# Mutating a minibinder against regulator of nucleoside diphosphate kinase

The target was the regulator of nucleoside diphosphate kinase from Alphaproteobacteria: MSAPTSQEPPIVLDAAWSDRLEELAAVAIRRGLGTVGDRLMAEVARATVLPSAEMPADVVNIGSAVRYRDEVSGREHSVSLVLPQNVDIDRGRISVLTPVGAALIGLRTGATIGWETREGEERRLTVLEVTPAK

The starting design was an 89-residue helical minibinder: MERIRRRLKEALENLIRIAREKGDERVAELAQAFYNRVDKVGDDELSKYIDEVRRELSEAIEDPEVLVDFWVKINEIIQEFVFLKQDEQ

Computed backbone of the complex, before any changes:
Amino acid sequence: MSAPTSQEPPIVLDAAWSDRLEELAAVAIRRGLGTVGDRLMAEVARATVLPSAEMPADVVNIGSAVRYRDEVSGREHSVSLVLPQNVDIDRGRISVLTPVGAALIGLRTGATIGWETREGEERRLTVLEVTPAK
Amino acid sequence: MERIRRRLKEALENLIRIAREKGDERVAELAQAFYNRVDKVGDDELSKYIDEVRRELSEAIEDPEVLVDFWVKINEIIQEFVFLKQDEQ
Repeated sequence: MSAPTSQEPPIVLDAAWSDRLEELAAVAIRRGLGTVGDRLMAEVARATVLPSAEMPADVVNIGSAVRYRDEVSGREHSVSLVLPQNVDIDRGRISVLTPVGAALIGLRTGATIGWETREGEERRLTVLEVTPAK
Repeated sequence: MERIRRRLKEALENLIRIAREKGDERVAELAQAFYNRVDKVGDDELSKYIDEVRRELSEAIEDPEVLVDFWVKINEIIQEFVFLKQDEQ
């Protein structure tokens, strides 16, 4: 199935977003953008989907601010995860339909997951802190 | 910034090609106009320019499959830019 560098952590998705995420992934796959599309589709397929009211506060959701560590470089990044139309460089808003964004969605604080750069290099990230959307 | 500009030009070239194959000259012309200005925009205004490119072309593109193709490419550039700004210590 997936061949990440470590154990795959559980994924929890908000029911408000899960169908939209699946649709975006399906279109990306059809366009031959399979790496990010396949990744997002795989995460959606294995996720536990909860009603919005039941979403844990420490799970990365659409709108969450996330601080994570790149385990290859040791650097920390702080981003907000958004739908593709809502990205913003100056506010640090990145799209869920990117390699890092697809890896982050649905992870709980403390989780480590592998992801693949567009060049095919294996990377890992660890979620350090999640701040839910207001 | 040279890598960001190169990737932006590549994304715009791809969109121009797709738009012309589909007969969408409005999108093709708008993308061409943005392409022609990439090297003329200063480094300190590049982030605003990229956000403008994304916003304007997202509004102009009507085909959902072309839109997602564009989003994947432009938003990876945006992600790279965000990380470059944060890597400044």

The site on the target combined nonpolar side chains, including V87, I89, I94, L97 and V100, with accessible backbone in the loop at P84 and Q85. It also held the charged residues R30, R31, R75, D88, D90 and R118. The binder laid helix 4 across this surface, with further contacts from helices 3 and 1.

All structures and binding outcomes here were predicted, and none was measured. Each round compared a mutant with the template, the best design up to that point.

## Round 1: R7H

Per the model, R7H probably did not alter affinity, and the template was kept. In helix 1, binder R7 had rested against target R118, placing like charges together. Histidine formed a hydrogen bond to R118 instead. Any relief from repulsion may have been offset by the lost packing.

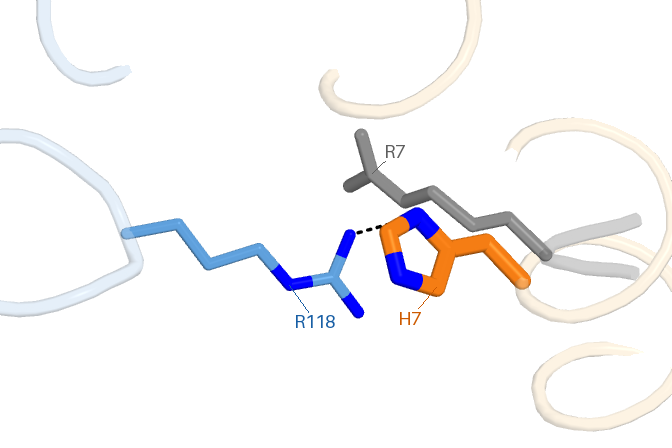
R7H is shown beside target R118, with the old side chain in gray, the new one in orange and the target in blue. Here and below, any dashes link polar atoms that lie close in one sampled model; only those that persist from model to model count as bonds in the text.

## Round 2: R54H

Predicted affinity following R54H turned out far higher, and the mutant became the template. In helix 3, binder R54 had touched target V87 and hydrogen-bonded to the backbone of target Q85. Histidine bonded to the backbone of target P84 and packed against both Q85 and V87. Nearby, binder D51 gained contact with target D88 and a hydrogen bond to the backbone of target I89. The compact ring probably fitted this loop more closely than the long, flexible arginine.

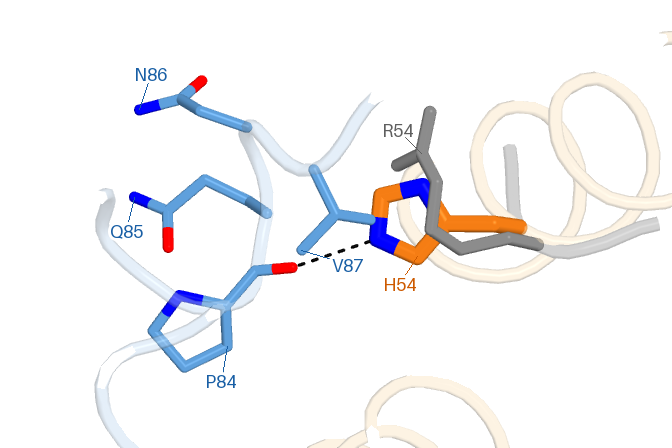
R54H is shown with target P84, Q85, N86 and V87.

## Round 3: R7V

With R7V in place, the binder was predicted to underperform the template, so R7 stayed. Valine removed the positive charge beside target R118 but scarcely reached that residue, and binder D87 lost its packing against target R75. Together with R7H, this suggested that keeping contact with R118 mattered more than removing the like charge.

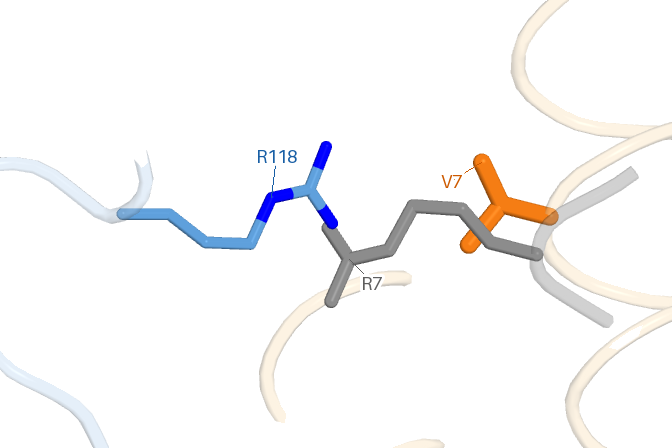
R7V is shown with target R118.

## Round 4: F83I

F83I seemed to help binding in the model and joined R54H in the template. In helix 4, binder F83 had contacted target Y68, H77 and V100, whereas isoleucine touched only H77. Binder E76 gained a salt bridge to target R118, and binder D87 replaced binder Q86 as the hydrogen-bond partner of H77. The smaller side chain may have let the helix settle into better polar contacts.

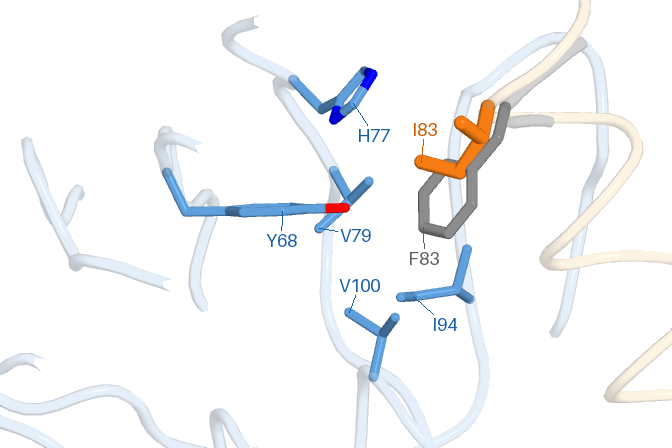
F83I is shown with target Y68, H77, V79, I94 and V100.

## Round 5: V82I

For the binder carrying V82I, computed association was on par with the template, which retained valine. Both side chains lay against target I89, G92 and I94 from helix 4. The patch apparently accepted an extra methyl group without rewarding it, and a new salt bridge from binder R7 to target E119 brought no evident advantage.

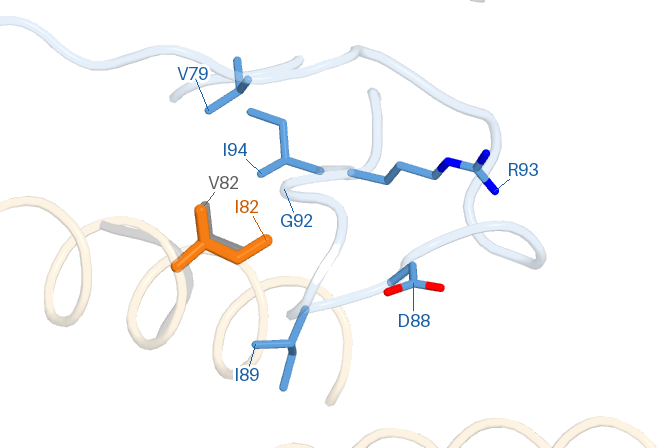
V82I is shown with target residues including I89, G92 and I94.

## Round 6: Q79E

According to the model, Q79E probably left affinity unchanged, and it was not adopted. In helix 4, binder Q79 had packed against target I94, T98 and V100, hydrogen-bonding to T98 and the V100 backbone. Glutamate preserved these contacts and added a bond to the backbone of target G101. Backbone NH groups suit a carboxylate, but the cost of removing its water may have cancelled the gain.

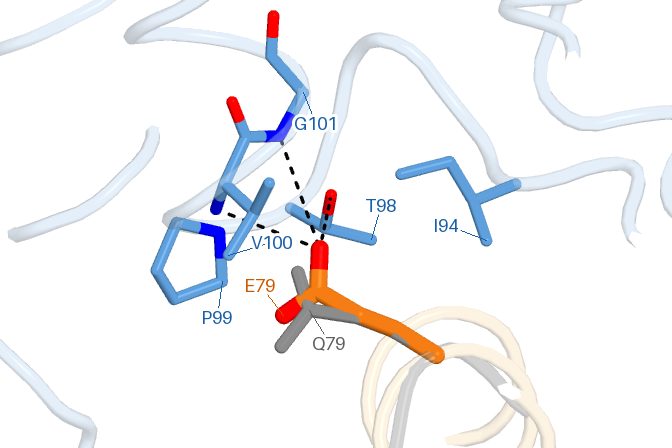
Q79E is shown with target I94, T98, P99, V100 and G101.

## Round 7: D87N

Computed affinity after D87N came out about the same, so aspartate remained. Near the end of helix 4, binder D87 had formed a salt bridge with target R75 and a hydrogen bond with target H77. Asparagine gave these up but still touched R75 and made a backbone hydrogen bond with it, while binder Q86 regained its bond to H77. The exchanges appeared to balance.

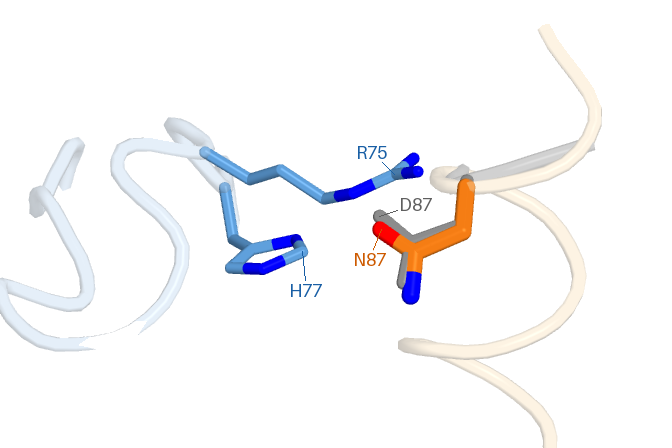
D87N is shown with target R75 and H77.

## Round 8: D51L

With D51L in place, the binder matched the template in predicted binding and did not replace it. In helix 3, binder D51 had sat near the like charges of target D88 and D90 while hydrogen-bonding to the backbone of target I89. Leucine packed against target V87, D88 and I89. Shedding the repulsion also meant losing the hydrogen bond, plausibly an even trade.

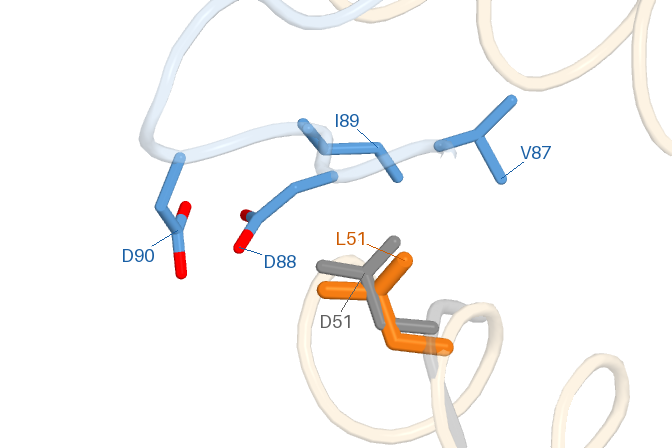
D51L is shown with target V87, D88, I89 and D90.

## Round 9: D69E

D69E seemed not to matter for modelled binding and was set aside. Either acid at this helix 4 position formed a salt bridge with target R31 and lay against R31 and target L33. The flexible arginine could presumably accommodate both lengths.

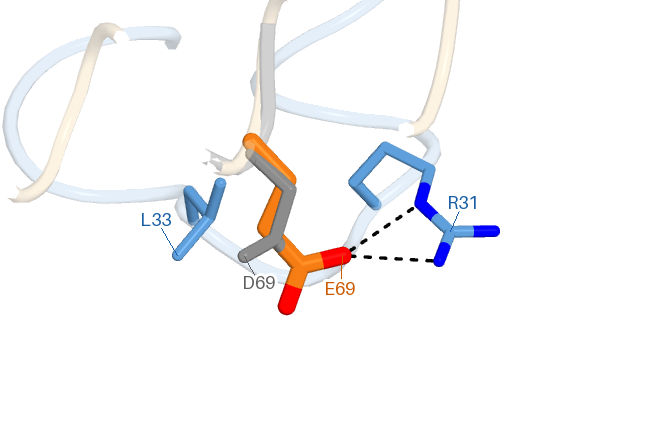
D69E is shown with target R31 and L33.

## Round 10: V68L

For the V68L mutant, predicted association was level with the template, which stood. In helix 4, binder V68 had touched target V27 and A28, and leucine also reached target L97. However, binder E65 and V72 lost contact with target V27 and V36, respectively, and the salt bridge to target R31 passed from binder D69 to E65. The added bulk seemed merely to redistribute contacts.

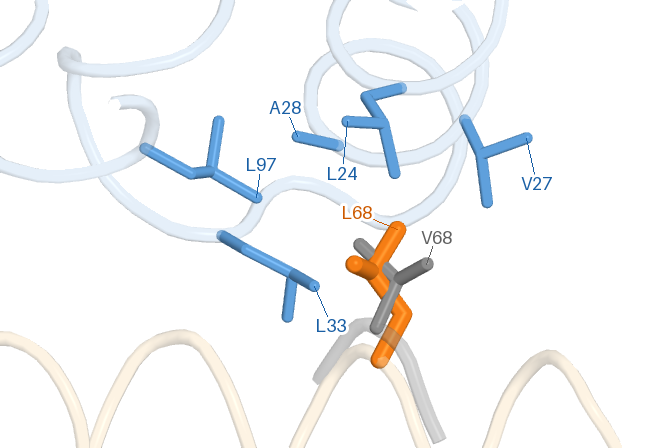
V68L is shown with target L24, V27, A28, L33 and L97.

## Round 11: E25L

The model indicated that E25L probably had no effect on affinity, and glutamate was retained. Binder position 25 lay in helix 2, where neither side chain made lasting contact with the target.

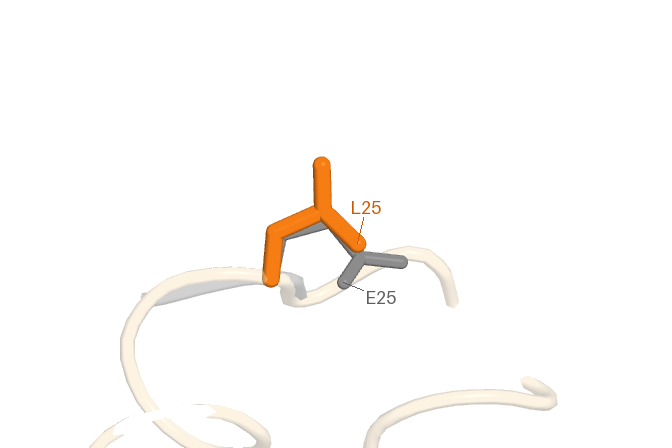
E25L is shown with no target residue near enough to draw.

## Round 12: N75L

Predicted affinity following N75L was essentially unchanged, as was the template. In the middle of helix 4, binder N75 had hydrogen-bonded to target S95 and the backbone of target P84. Leucine could not make these bonds, but it kept packing against both residues and added target V87 and L97. Nonpolar contact apparently compensated for the lost bonds.

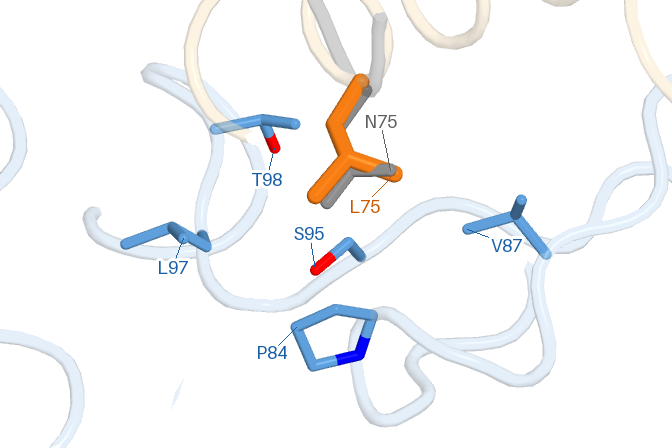
N75L is shown with target P84, V87, S95, L97 and T98.

## Round 13: N75W

With N75W in place, the binder was predicted to fall far short of the template, and the mutation was discarded. Tryptophan touched target P84, S95 and L97 without asparagine's hydrogen bonds. Leucine had lost those bonds harmlessly, so size was the likelier cause. Binder H54 also lost its bond to the P84 backbone and its contact with target Q85, suggesting that the bulky indole disturbed the fit against the loop.

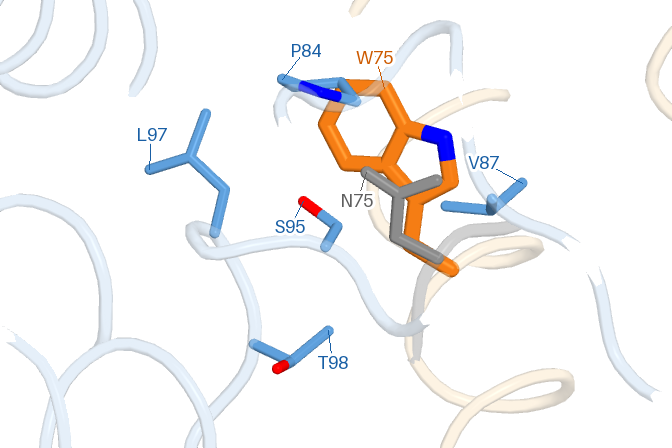
N75W is shown with target P84, V87, S95, L97 and T98.

## Round 14: K85L

K85L appeared to make no difference to computed binding and was not carried forward. Late in helix 4, binder K85 had formed a salt bridge with target D90, whereas leucine only grazed target I89. The bridge from binder E76 to target R118 also disappeared. These ion pairs may have contributed little, as is common where water competes for charges.

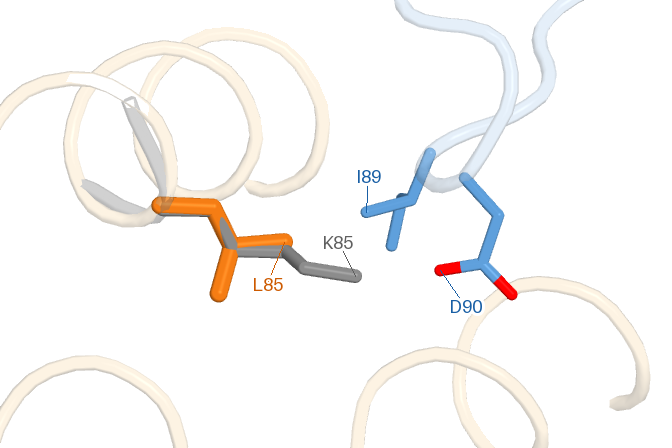
K85L is shown with target I89 and D90.

## Round 15: K48Y

For the binder bearing K48Y, association was expected to equal that of the template, so lysine stayed. In helix 3, binder K48 had only brushed target D90, and tyrosine found no stable partner. There seemed to be little interaction to lose.

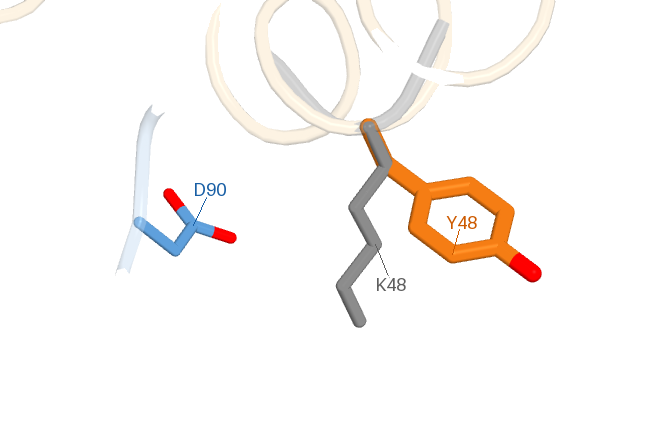
K48Y is shown with target D90.

## Round 16: I83V

Per the model, I83V probably left affinity where it was, and the template kept isoleucine. Both branched side chains rested against target H77, although with valine the salt bridge from binder E76 to target R118 was lost. That bridge alone was therefore unlikely to explain the predicted benefit of F83I.

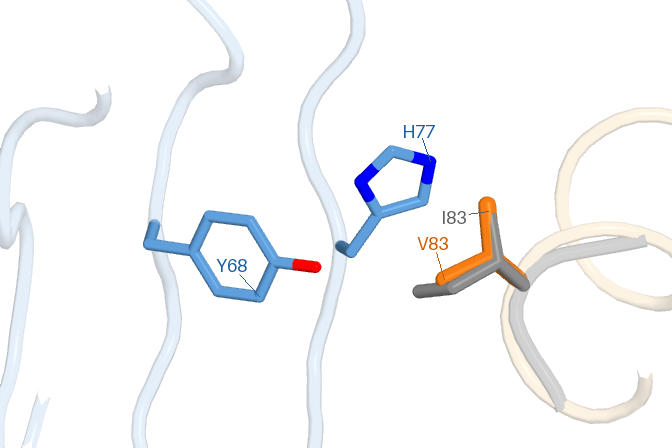
I83V is shown with target Y68 and H77.

## The resulting design

The best design overall was R54H+F83I, predicted to bind far better than the start, with a confidently modelled interface: MERIRRRLKEALENLIRIAREKGDERVAELAQAFYNRVDKVGDDELSKYIDEVHRELSEAIEDPEVLVDFWVKINEIIQEFVILKQDEQ

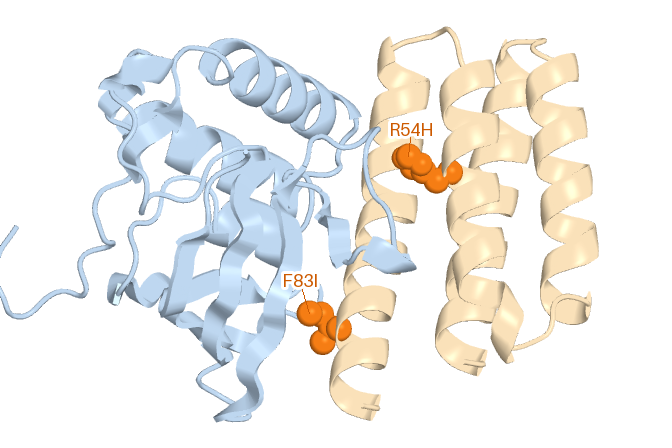
The whole complex is shown with the target in pale blue, the binder in pale orange and the side chains of binder H54 and I83 as orange spheres.

## What the target wanted from a binder

The predictions favored an interface carried by helix 4. Binder V68 and V72 covered the target patch around V27, L33 and L97, and binder W71 lay against target P84 and Q85. Binder I78, F81 and V82, with I50 from helix 3, gathered around target I89. Among these nonpolar positions, only 68 and 82 were varied, and both tolerated a slightly larger side chain.

The clearest preferences concerned shape. The predictions favored histidine over arginine at binder position 54, against the target loop from P84 to V87, and a branched aliphatic residue over phenylalanine at 83, beside target H77. Binder position 75 accepted asparagine or leucine, 79 glutamine or glutamate, and 7 arginine or histidine. Changes of charge at binder positions 25, 48, 51, 85 and 87 had little predicted effect.

The substitutions to avoid, according to the model, were valine at binder position 7, which nearly lost touch with target R118, and above all tryptophan at 75, whose bulk appeared to disrupt the contacts of binder H54.